# Designing a minibinder against MraZ

The target is the transcriptional regulator MraZ from Bacillota.

Target sequence: MTFKIRIGGAQQMARYTHSSDAKGRIFIPAKLREHLGSAVFVTRSLDLGYLAVYTETQFESVQQQIYQLPGTDPAARRLRREIVGEAVRCQLDSQGRISISDELWQSIDVTAGEEICLIDMGDTLEICGKAFYERQRQASLPITELDLSAYDVKGII

Starting binder sequence: GLGDWLDLFKSLYKKGTPKQKRSANRLFRRFLKNYVRRNQWLLRYPKFRRFLRRYIRNQRRRFRNAPEDREEVEEQMDEIEELIEEQERRERQ

Here is the predicted structure of the unmutated complex.
Amino acid sequence: MTFKIRIGGAQQMARYTHSSDAKGRIFIPAKLREHLGSAVFVTRSLDLGYLAVYTETQFESVQQQIYQLPGTDPAARRLRREIVGEAVRCQLDSQGRISISDELWQSIDVTAGEEICLIDMGDTLEICGKAFYERQRQASLPITELDLSAYDVKGII
Amino acid sequence: GLGDWLDLFKSLYKKGTPKQKRSANRLFRRFLKNYVRRNQWLLRYPKFRRFLRRYIRNQRRRFRNAPEDREEVEEQMDEIEELIEEQERRERQ
Repeated sequence: MTFKIRIGGAQQMARYTHSSDAKGRIFIPAKLREHLGSAVFVTRSLDLGYLAVYTETQFESVQQQIYQLPGTDPAARRLRREIVGEAVRCQLDSQGRISISDELWQSIDVTAGEEICLIDMGDTLEICGKAFYERQRQASLPITELDLSAYDVKGII
Repeated sequence: GLGDWLDLFKSLYKKGTPKQKRSANRLFRRFLKNYVRRNQWLLRYPKFRRFLRRYIRNQRRRFRNAPEDREEVEEQMDEIEELIEEQERRERQ
């Protein structure tokens, strides 16, 4: 697992930045490829604004956890559609790239040529637009204004 | 954002069997660990660190005697706790 570097008192930037190419391909740094294997699943992250890149084993785990939720619950049906139903199996090519569909890019508001952040989550990789990442850092005030105790439901927290 | 996902998981947890609630908890733990790792700058805020420490304490207590989940819970909570401690060391310098 790779720790992110912290600069000054501020939290660190995402580990890697680059642009997708005209065909929606992104270059996976060799360091990150060591943990991903030759084929991965790409879908929406559980957090809005990100794509998640799962190993085959991890995607199977997330998929099973979602399928074990109550099937008639609207929230569970949403997770099944957005996480499992939109997942695409991608192989890394000989140059270490994966090709991500226009639909998945649009789901996180990214267009071809736009800068993206690749975030090393240890056993997975997450992707977002660089502008979105910067806005999240600037939006720290909303999290500090939230009454987090209102979400302290014993069953969840 | 975080609030939207908290509302979604809260909804999932209200209606499930114990097995379904356990799956919702596993998904939420994965989400929260990843959220903290992605958003480490939020650890500057003492209110956020206090929330996370209470969460860690509650998860460790709840699953102390649950062999199916205990190892995963400890690993995930250790990861979050390490990030908090790293931020606090930084603040002491």

All structures and effects on binding described here are computed predictions, not measurements.

## Mutant 1

Problem: Binder Tyr45 hydrogen-bonds to target Ser140 and touches Thr144, while binder Gln40 has no stable partner. What does Gln40Asn+Tyr45Asn do?

Solution: The modelled interface holds level, so the starting design remains the incumbent, the best so far. Neither asparagine engages the target, suggesting that the tyrosine's contacts are dispensable.

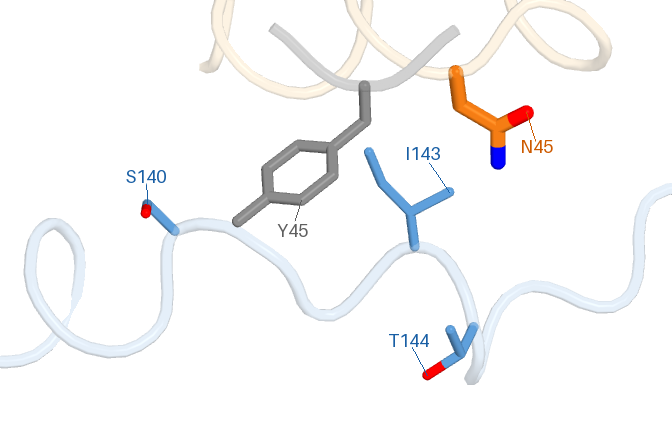
Tyr45Asn, with the old side chain gray, the new one orange, and target Ser140, Ile143 and Thr144 blue. Here and below, any dashes link polar atoms that lie close in one sampled model; the description keeps to bonds found in a majority of the models.

## Mutant 2

Problem: Binder Leu42 rests on target Ile143, and binder Glu79 makes no lasting contact. How does Leu42Lys+Glu79Gly fare?

Solution: Little changes, and the incumbent stays. Lys42 meets target Leu141, so its hydrocarbon stem may stand in for leucine.

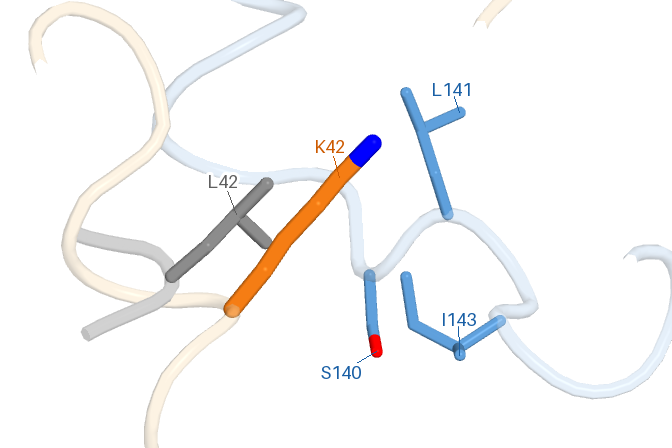
Leu42Lys beside target Ser140, Leu141 and Ile143.

## Mutant 3

Problem: Binder Arg38 forms salt bridges with target Asp47 and Glu126, while binder Lys33 grazes target Met121. What follows from Lys33Glu+Arg38Met?

Solution: The modelled interface deteriorates. Met38 keeps the same neighbours but cannot form salt bridges, and Glu33 has no partner. Losing positive charge beside the target's acids probably hurts, though either replacement could contribute.

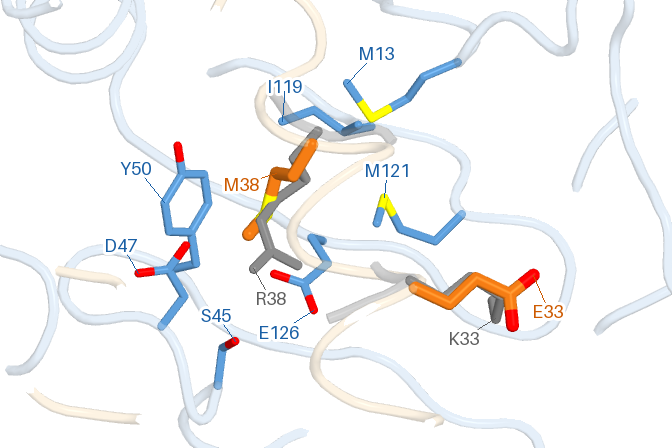
Lys33Glu+Arg38Met with target Asp47, Tyr50, Met121 and Glu126.

## Mutant 4

Problem: Binder Asn25 skims target Ile156, binder Phe28 covers target Ile156 and Ile157, and binder Phe51 meets target Leu148. What about Asn25Leu+Phe28Val+Phe51Met?

Solution: The binder shifts and the modelled interface deteriorates. Leu25 and Val28 reach target Tyr151, and Met51 adds target Leu146. The two lost rings may have helped seat the binder against the target's tail.

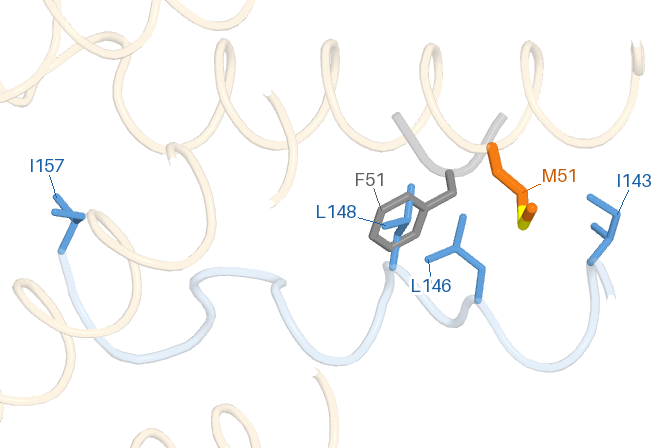
Phe51Met among target Ile143, Leu146, Leu148 and Ile157.

## Mutant 5

Problem: Binder Gln20 lies against target Leu69 and Pro70, and binder Gln59 hydrogen-bonds to the backbone of target Ile157. How does Gln20Asn+Gln59Leu compare?

Solution: With this pair, the modelled interface deteriorates. Asn20 trades target Leu69 for a hydrogen bond to the Gln68 backbone, while Leu59 touches target Ile157 without bonding. Either loss might be responsible.

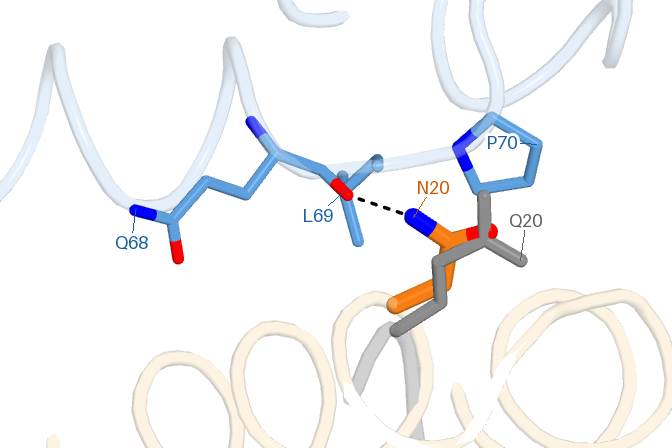
Gln20Asn near target Gln68, Leu69 and Pro70.

## Mutant 6

Problem: Binder Arg30 leans on target Val62, and binder Asn25 brushes target Ile156. What does Asn25Leu+Arg30Phe do?

Solution: The modelled interface improves, making this the incumbent. Phe30 contacts target Tyr54 as well as Val62, and Leu25 settles on target Ile156. Nonpolar side chains on the binder's second helix plausibly suit these hydrophobic partners.

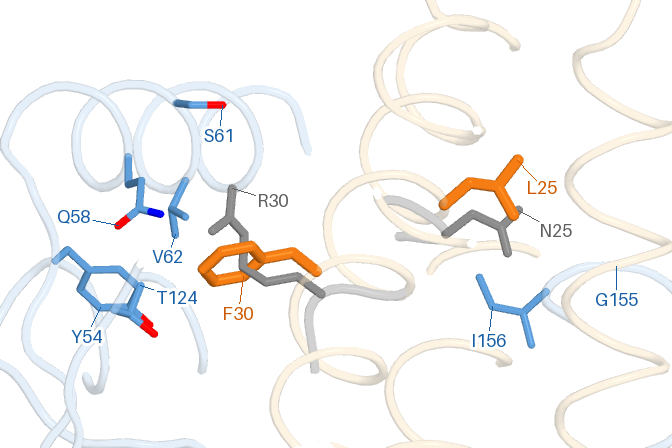
Asn25Leu+Arg30Phe with target Tyr54, Val62 and Ile156.

## Mutant 7

Problem: Binder Ser23 hydrogen-bonds to target Gln65, while binder Arg90 only grazes target Gly8 and Gly9. What comes of Ser23Asp+Arg90Glu?

Solution: The modelled interface deteriorates sharply. Asp23 lies against target Gln68 instead, binder Leu27 loses target Leu69, and Glu90 stays peripheral. A carboxylate may be costly to bury beside this hydrophobic patch, although its effect is not isolated.

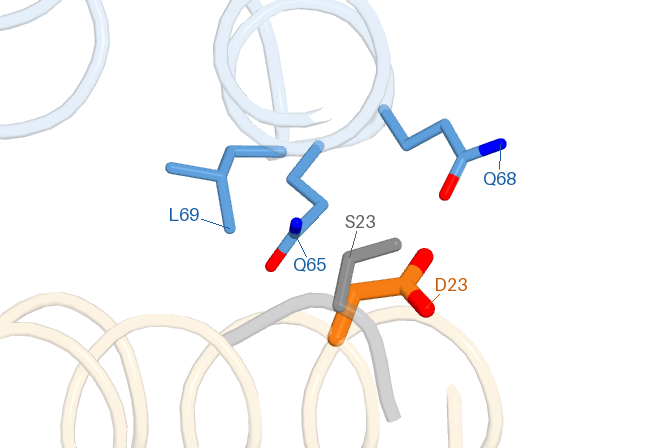
Ser23Asp facing target Gln65, Gln68 and Leu69.

## Mutant 8

Problem: Binder Leu6 touches target Tyr151, and binder Leu12 sits among target Leu69, Asp73, Ala75 and Ala76. Does Leu6Ile+Leu12Ile matter?

Solution: The modelled interface is about as good as before, and the incumbent stands. Ile6 keeps target Tyr151, and Ile12 meets target Leu69, Pro70 and Ala75. Both sites seem to tolerate different branching.

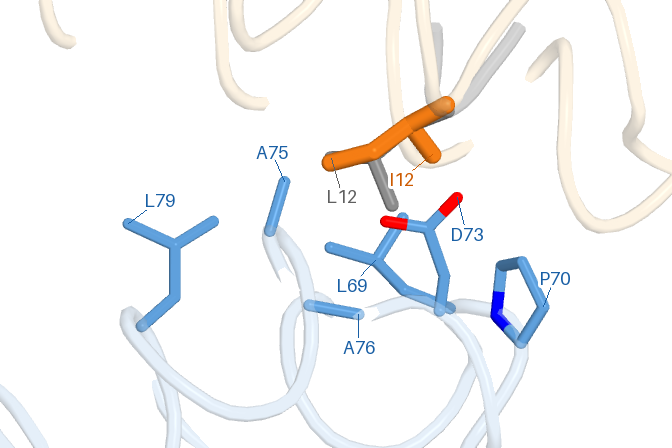
Leu12Ile among target Leu69, Pro70, Asp73 and Ala75.

## Mutant 9

Problem: Binder Leu12 occupies the patch around target Leu69, and binder Leu25 rests on target Ile156. What happens with Leu12Ile+Leu25Asn?

Solution: No clear difference emerges, so neither is kept. Ile12 holds most of the patch, while Asn25 scarcely reaches the target. This suggests that Phe30 matters more than Leu25 in mutant 6.

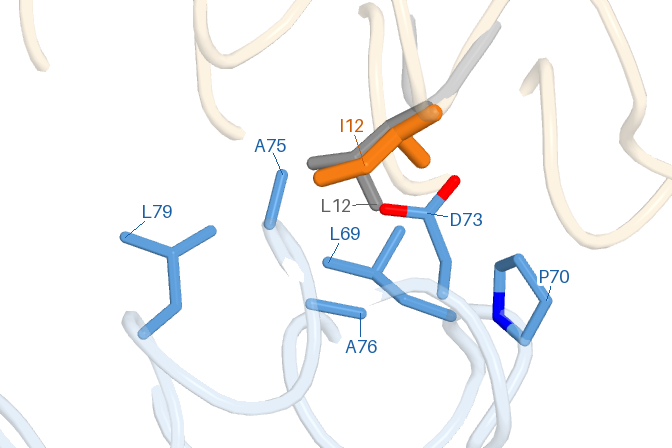
Leu12Ile beside target Leu69, Pro70, Ala75 and Ala76.

## Mutant 10

Problem: Binder Leu2 contacts target Leu146, and binder Phe31 contacts target Leu46 and Ile83. How does Leu2Gln+Phe31Tyr fare?

Solution: It roughly ties with the incumbent, which stays. Gln2 moves to target Asp47 and Gln136 and hydrogen-bonds to the Leu48 backbone, while Tyr31 retains target Leu46. New polar contacts may offset lost hydrophobic ones.

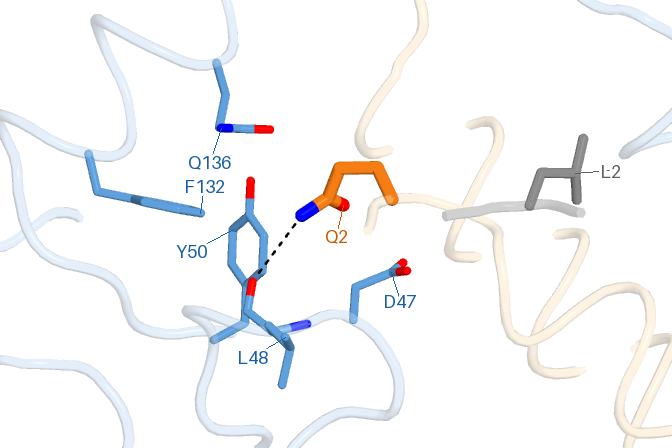
Leu2Gln near target Asp47, Leu48 and Gln136, with the old binder overlaid on the new pose.

## Mutant 11

Problem: Binder Leu6 meets target Tyr151, and binder Tyr13 lies along target Gly155 and Ile156. What does Leu6Val+Tyr13Arg change?

Solution: The modelled interface holds steady, and the pair is set aside. Both keep their partners, and Val6 adds target Ile156. Arginine's long stem can apparently substitute for the ring.

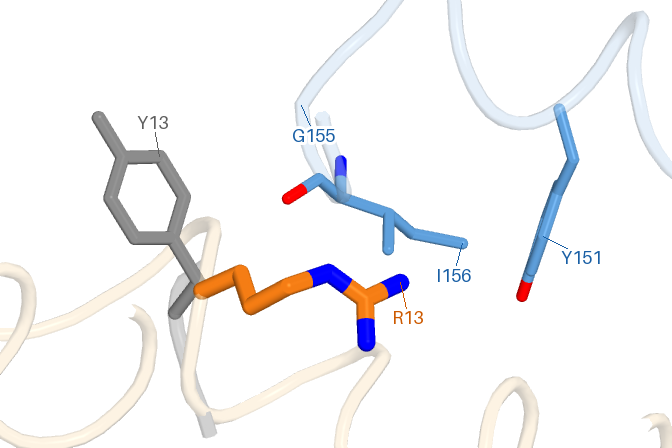
Tyr13Arg with target Tyr151, Gly155 and Ile156.

## Mutant 12

Problem: Binder Ser23 hydrogen-bonds to target Gln65, and binder Asn58 skims target Ile157. What follows from Ser23Ala+Asn58Arg?

Solution: The result is essentially even, leaving the incumbent in place. Ala23 makes only glancing contacts, and Arg58 forms a salt bridge with target Asp152. Either serine's bond is dispensable or the bridge compensates.

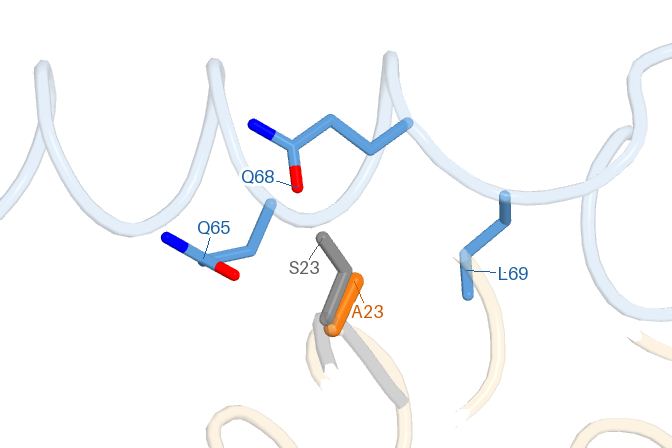
Ser23Ala facing target Gln65, Gln68 and Leu69.

## Mutant 13

Problem: Binder Phe9 spans target Leu46, Leu79 and Ile156, while binder Leu6 and Leu42 touch target Tyr151 and Ile143, respectively. What about Leu6Lys+Phe9Gln+Leu42Met?

Solution: The modelled interface deteriorates as the binder repositions. Lys6 pairs with target Asp147, Gln9 hydrogen-bonds to the backbone of target Ala150, and Met42 finds target Leu146. Polar links probably cannot replace the first helix's hydrophobic face.

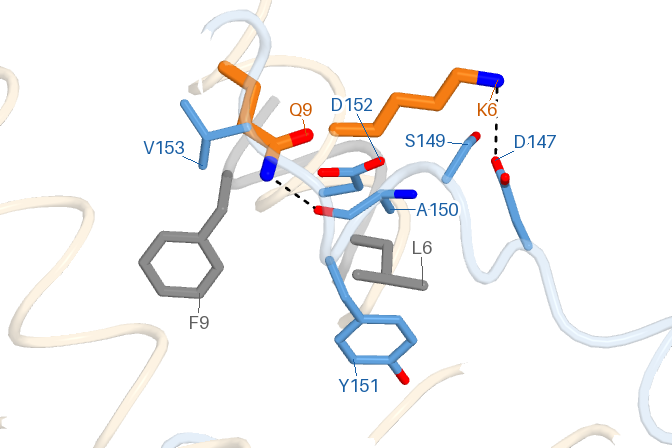
Leu6Lys+Phe9Gln near target Asp147, Ala150 and Val153, with the old binder overlaid on the new pose.

## Mutant 14

Problem: Binder Trp5, Leu6 and Leu25 touch target Leu46, Tyr151 and Ile156, respectively. How does Trp5Met+Leu6Ile+Leu25Asn compare?

Solution: This trio becomes the incumbent because the modelled interface improves. Met5 keeps target Leu46, Ile6 adds target Ile156, and Asn25 disengages. The latter two replacements also appear in neutral mutants, hinting that flexible methionine fits better, but no mutant tests it alone.

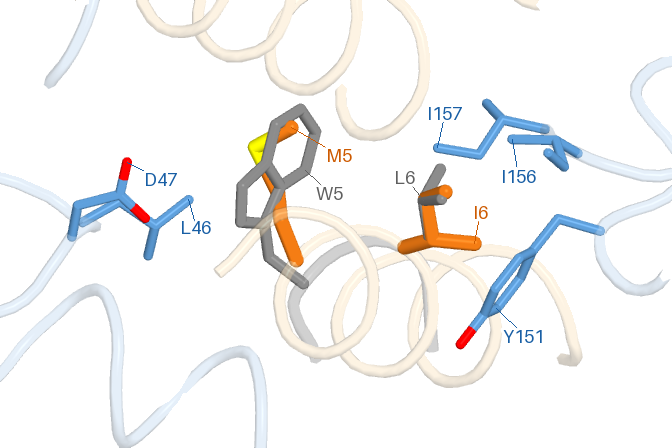
Trp5Met+Leu6Ile with target Leu46, Tyr151 and Ile156.

## Mutant 15

Problem: Binder Leu27 nestles against target Gln65, Ile66 and Leu69, binder Lys19 grazes target Gln68, and binder Arg61 has no stable partner. What does Lys19Gln+Leu27Val+Arg61Asn do?

Solution: Here the modelled interface deteriorates severely. Val27 reaches only target Gln65, binder Ser23 loses its bond to that residue, and Gln19 and Asn61 make no lasting contact. Valine is probably too short for this patch.

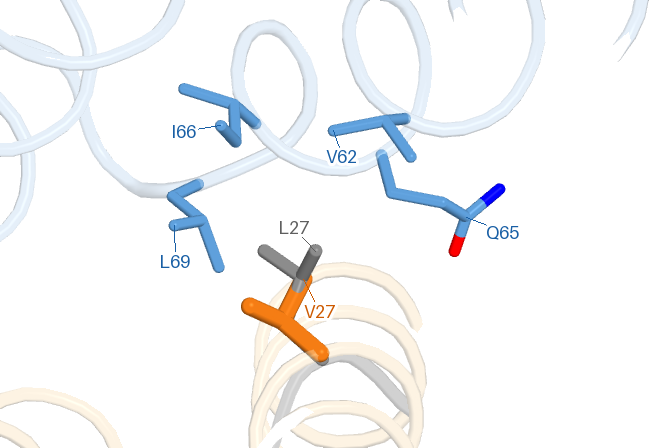
Leu27Val opposite target Val62, Gln65, Ile66 and Leu69.

## Mutant 16

Problem: Binder Leu8 touches target Ala75 and Leu79, and binder Arg62 hydrogen-bonds to the backbone of target Ile157. What comes of Leu8Tyr+Arg62Gln?

Solution: The modelled interface deteriorates. Tyr8 adds target Arg78 and a hydrogen bond to the Ala75 backbone, but Gln62 merely brushes target Gly155. Releasing the target's tail may outweigh those gains, or tyrosine may fit poorly.

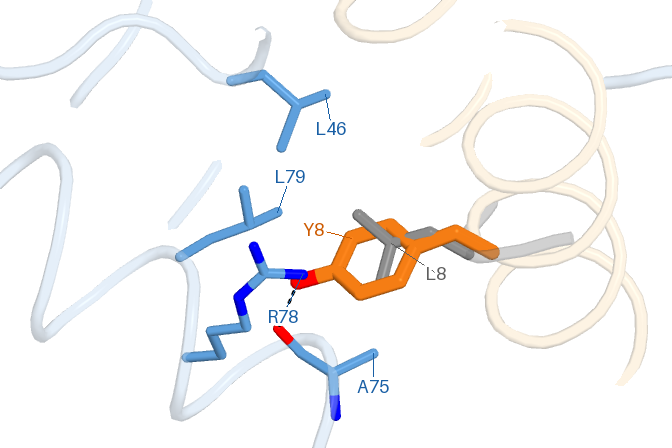
Leu8Tyr among target Leu46, Ala75, Arg78 and Leu79.

## Mutant 17

Problem: Binder loop residues Gly16 and Asn39 make no sustained contact with the target. Does Gly16Ser+Asn39His matter?

Solution: The modelled interface improves, and both replacements enter the incumbent. His39 hydrogen-bonds to target Asp47 and lies against Tyr50, while Ser16 just reaches target Pro70. Histidine's polar ring seems the likelier contributor, though the two are not tested separately.

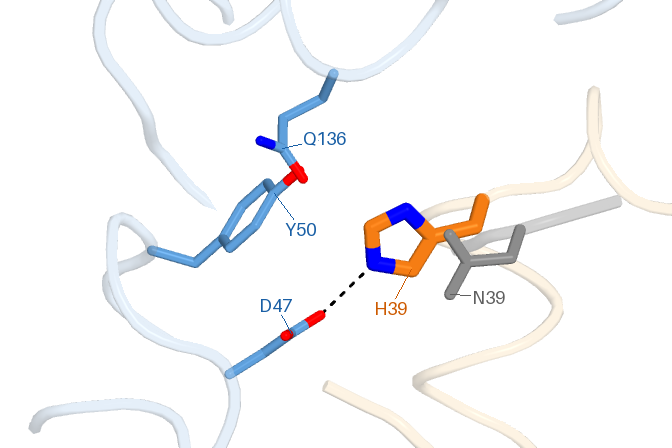
Asn39His beside target Asp47, Tyr50 and Gln136.

## What the predictions favor

The best design carries Trp5Met+Leu6Ile+Gly16Ser+Arg30Phe+Asn39His. Its modelled interface improves greatly on the start and is predicted with confidence.

Final binder sequence: GLGDMIDLFKSLYKKSTPKQKRSANRLFRFFLKNYVRRHQWLLRYPKFRRFLRRYIRNQRRRFRNAPEDREEVEEQMDEIEELIEEQERRERQ

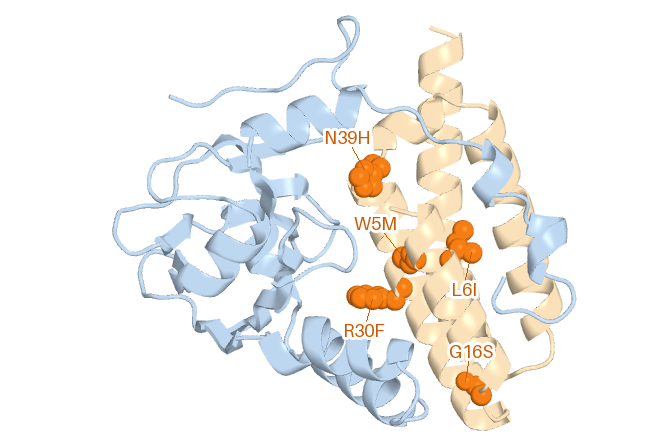
The final complex, with the target pale blue, the binder pale orange and side chains that differ from the start as orange spheres.

The predictions favor a hydrophobic face across the binder's first two helices. Met5, Ile6, Leu8, Phe9 and Leu12 cover target Leu46, Leu69, Leu79, Tyr151 and Ile156. Binder position 27 appears to need leucine's reach, while aromatic rings suit position 30, against target Tyr54 and Val62, and positions 28 and 51, against the target's tail.

Around that face, they favor binder Arg38 and His39 at target Asp47, a small neutral residue at binder position 23, and binder Arg62 bonding to the target's terminal backbone. Judging from combined replacements, the changes to avoid are polar residues at binder positions 6 and 9, an acid at 23, shorter side chains at 27 or 28, and loss of arginine at 38 or 62.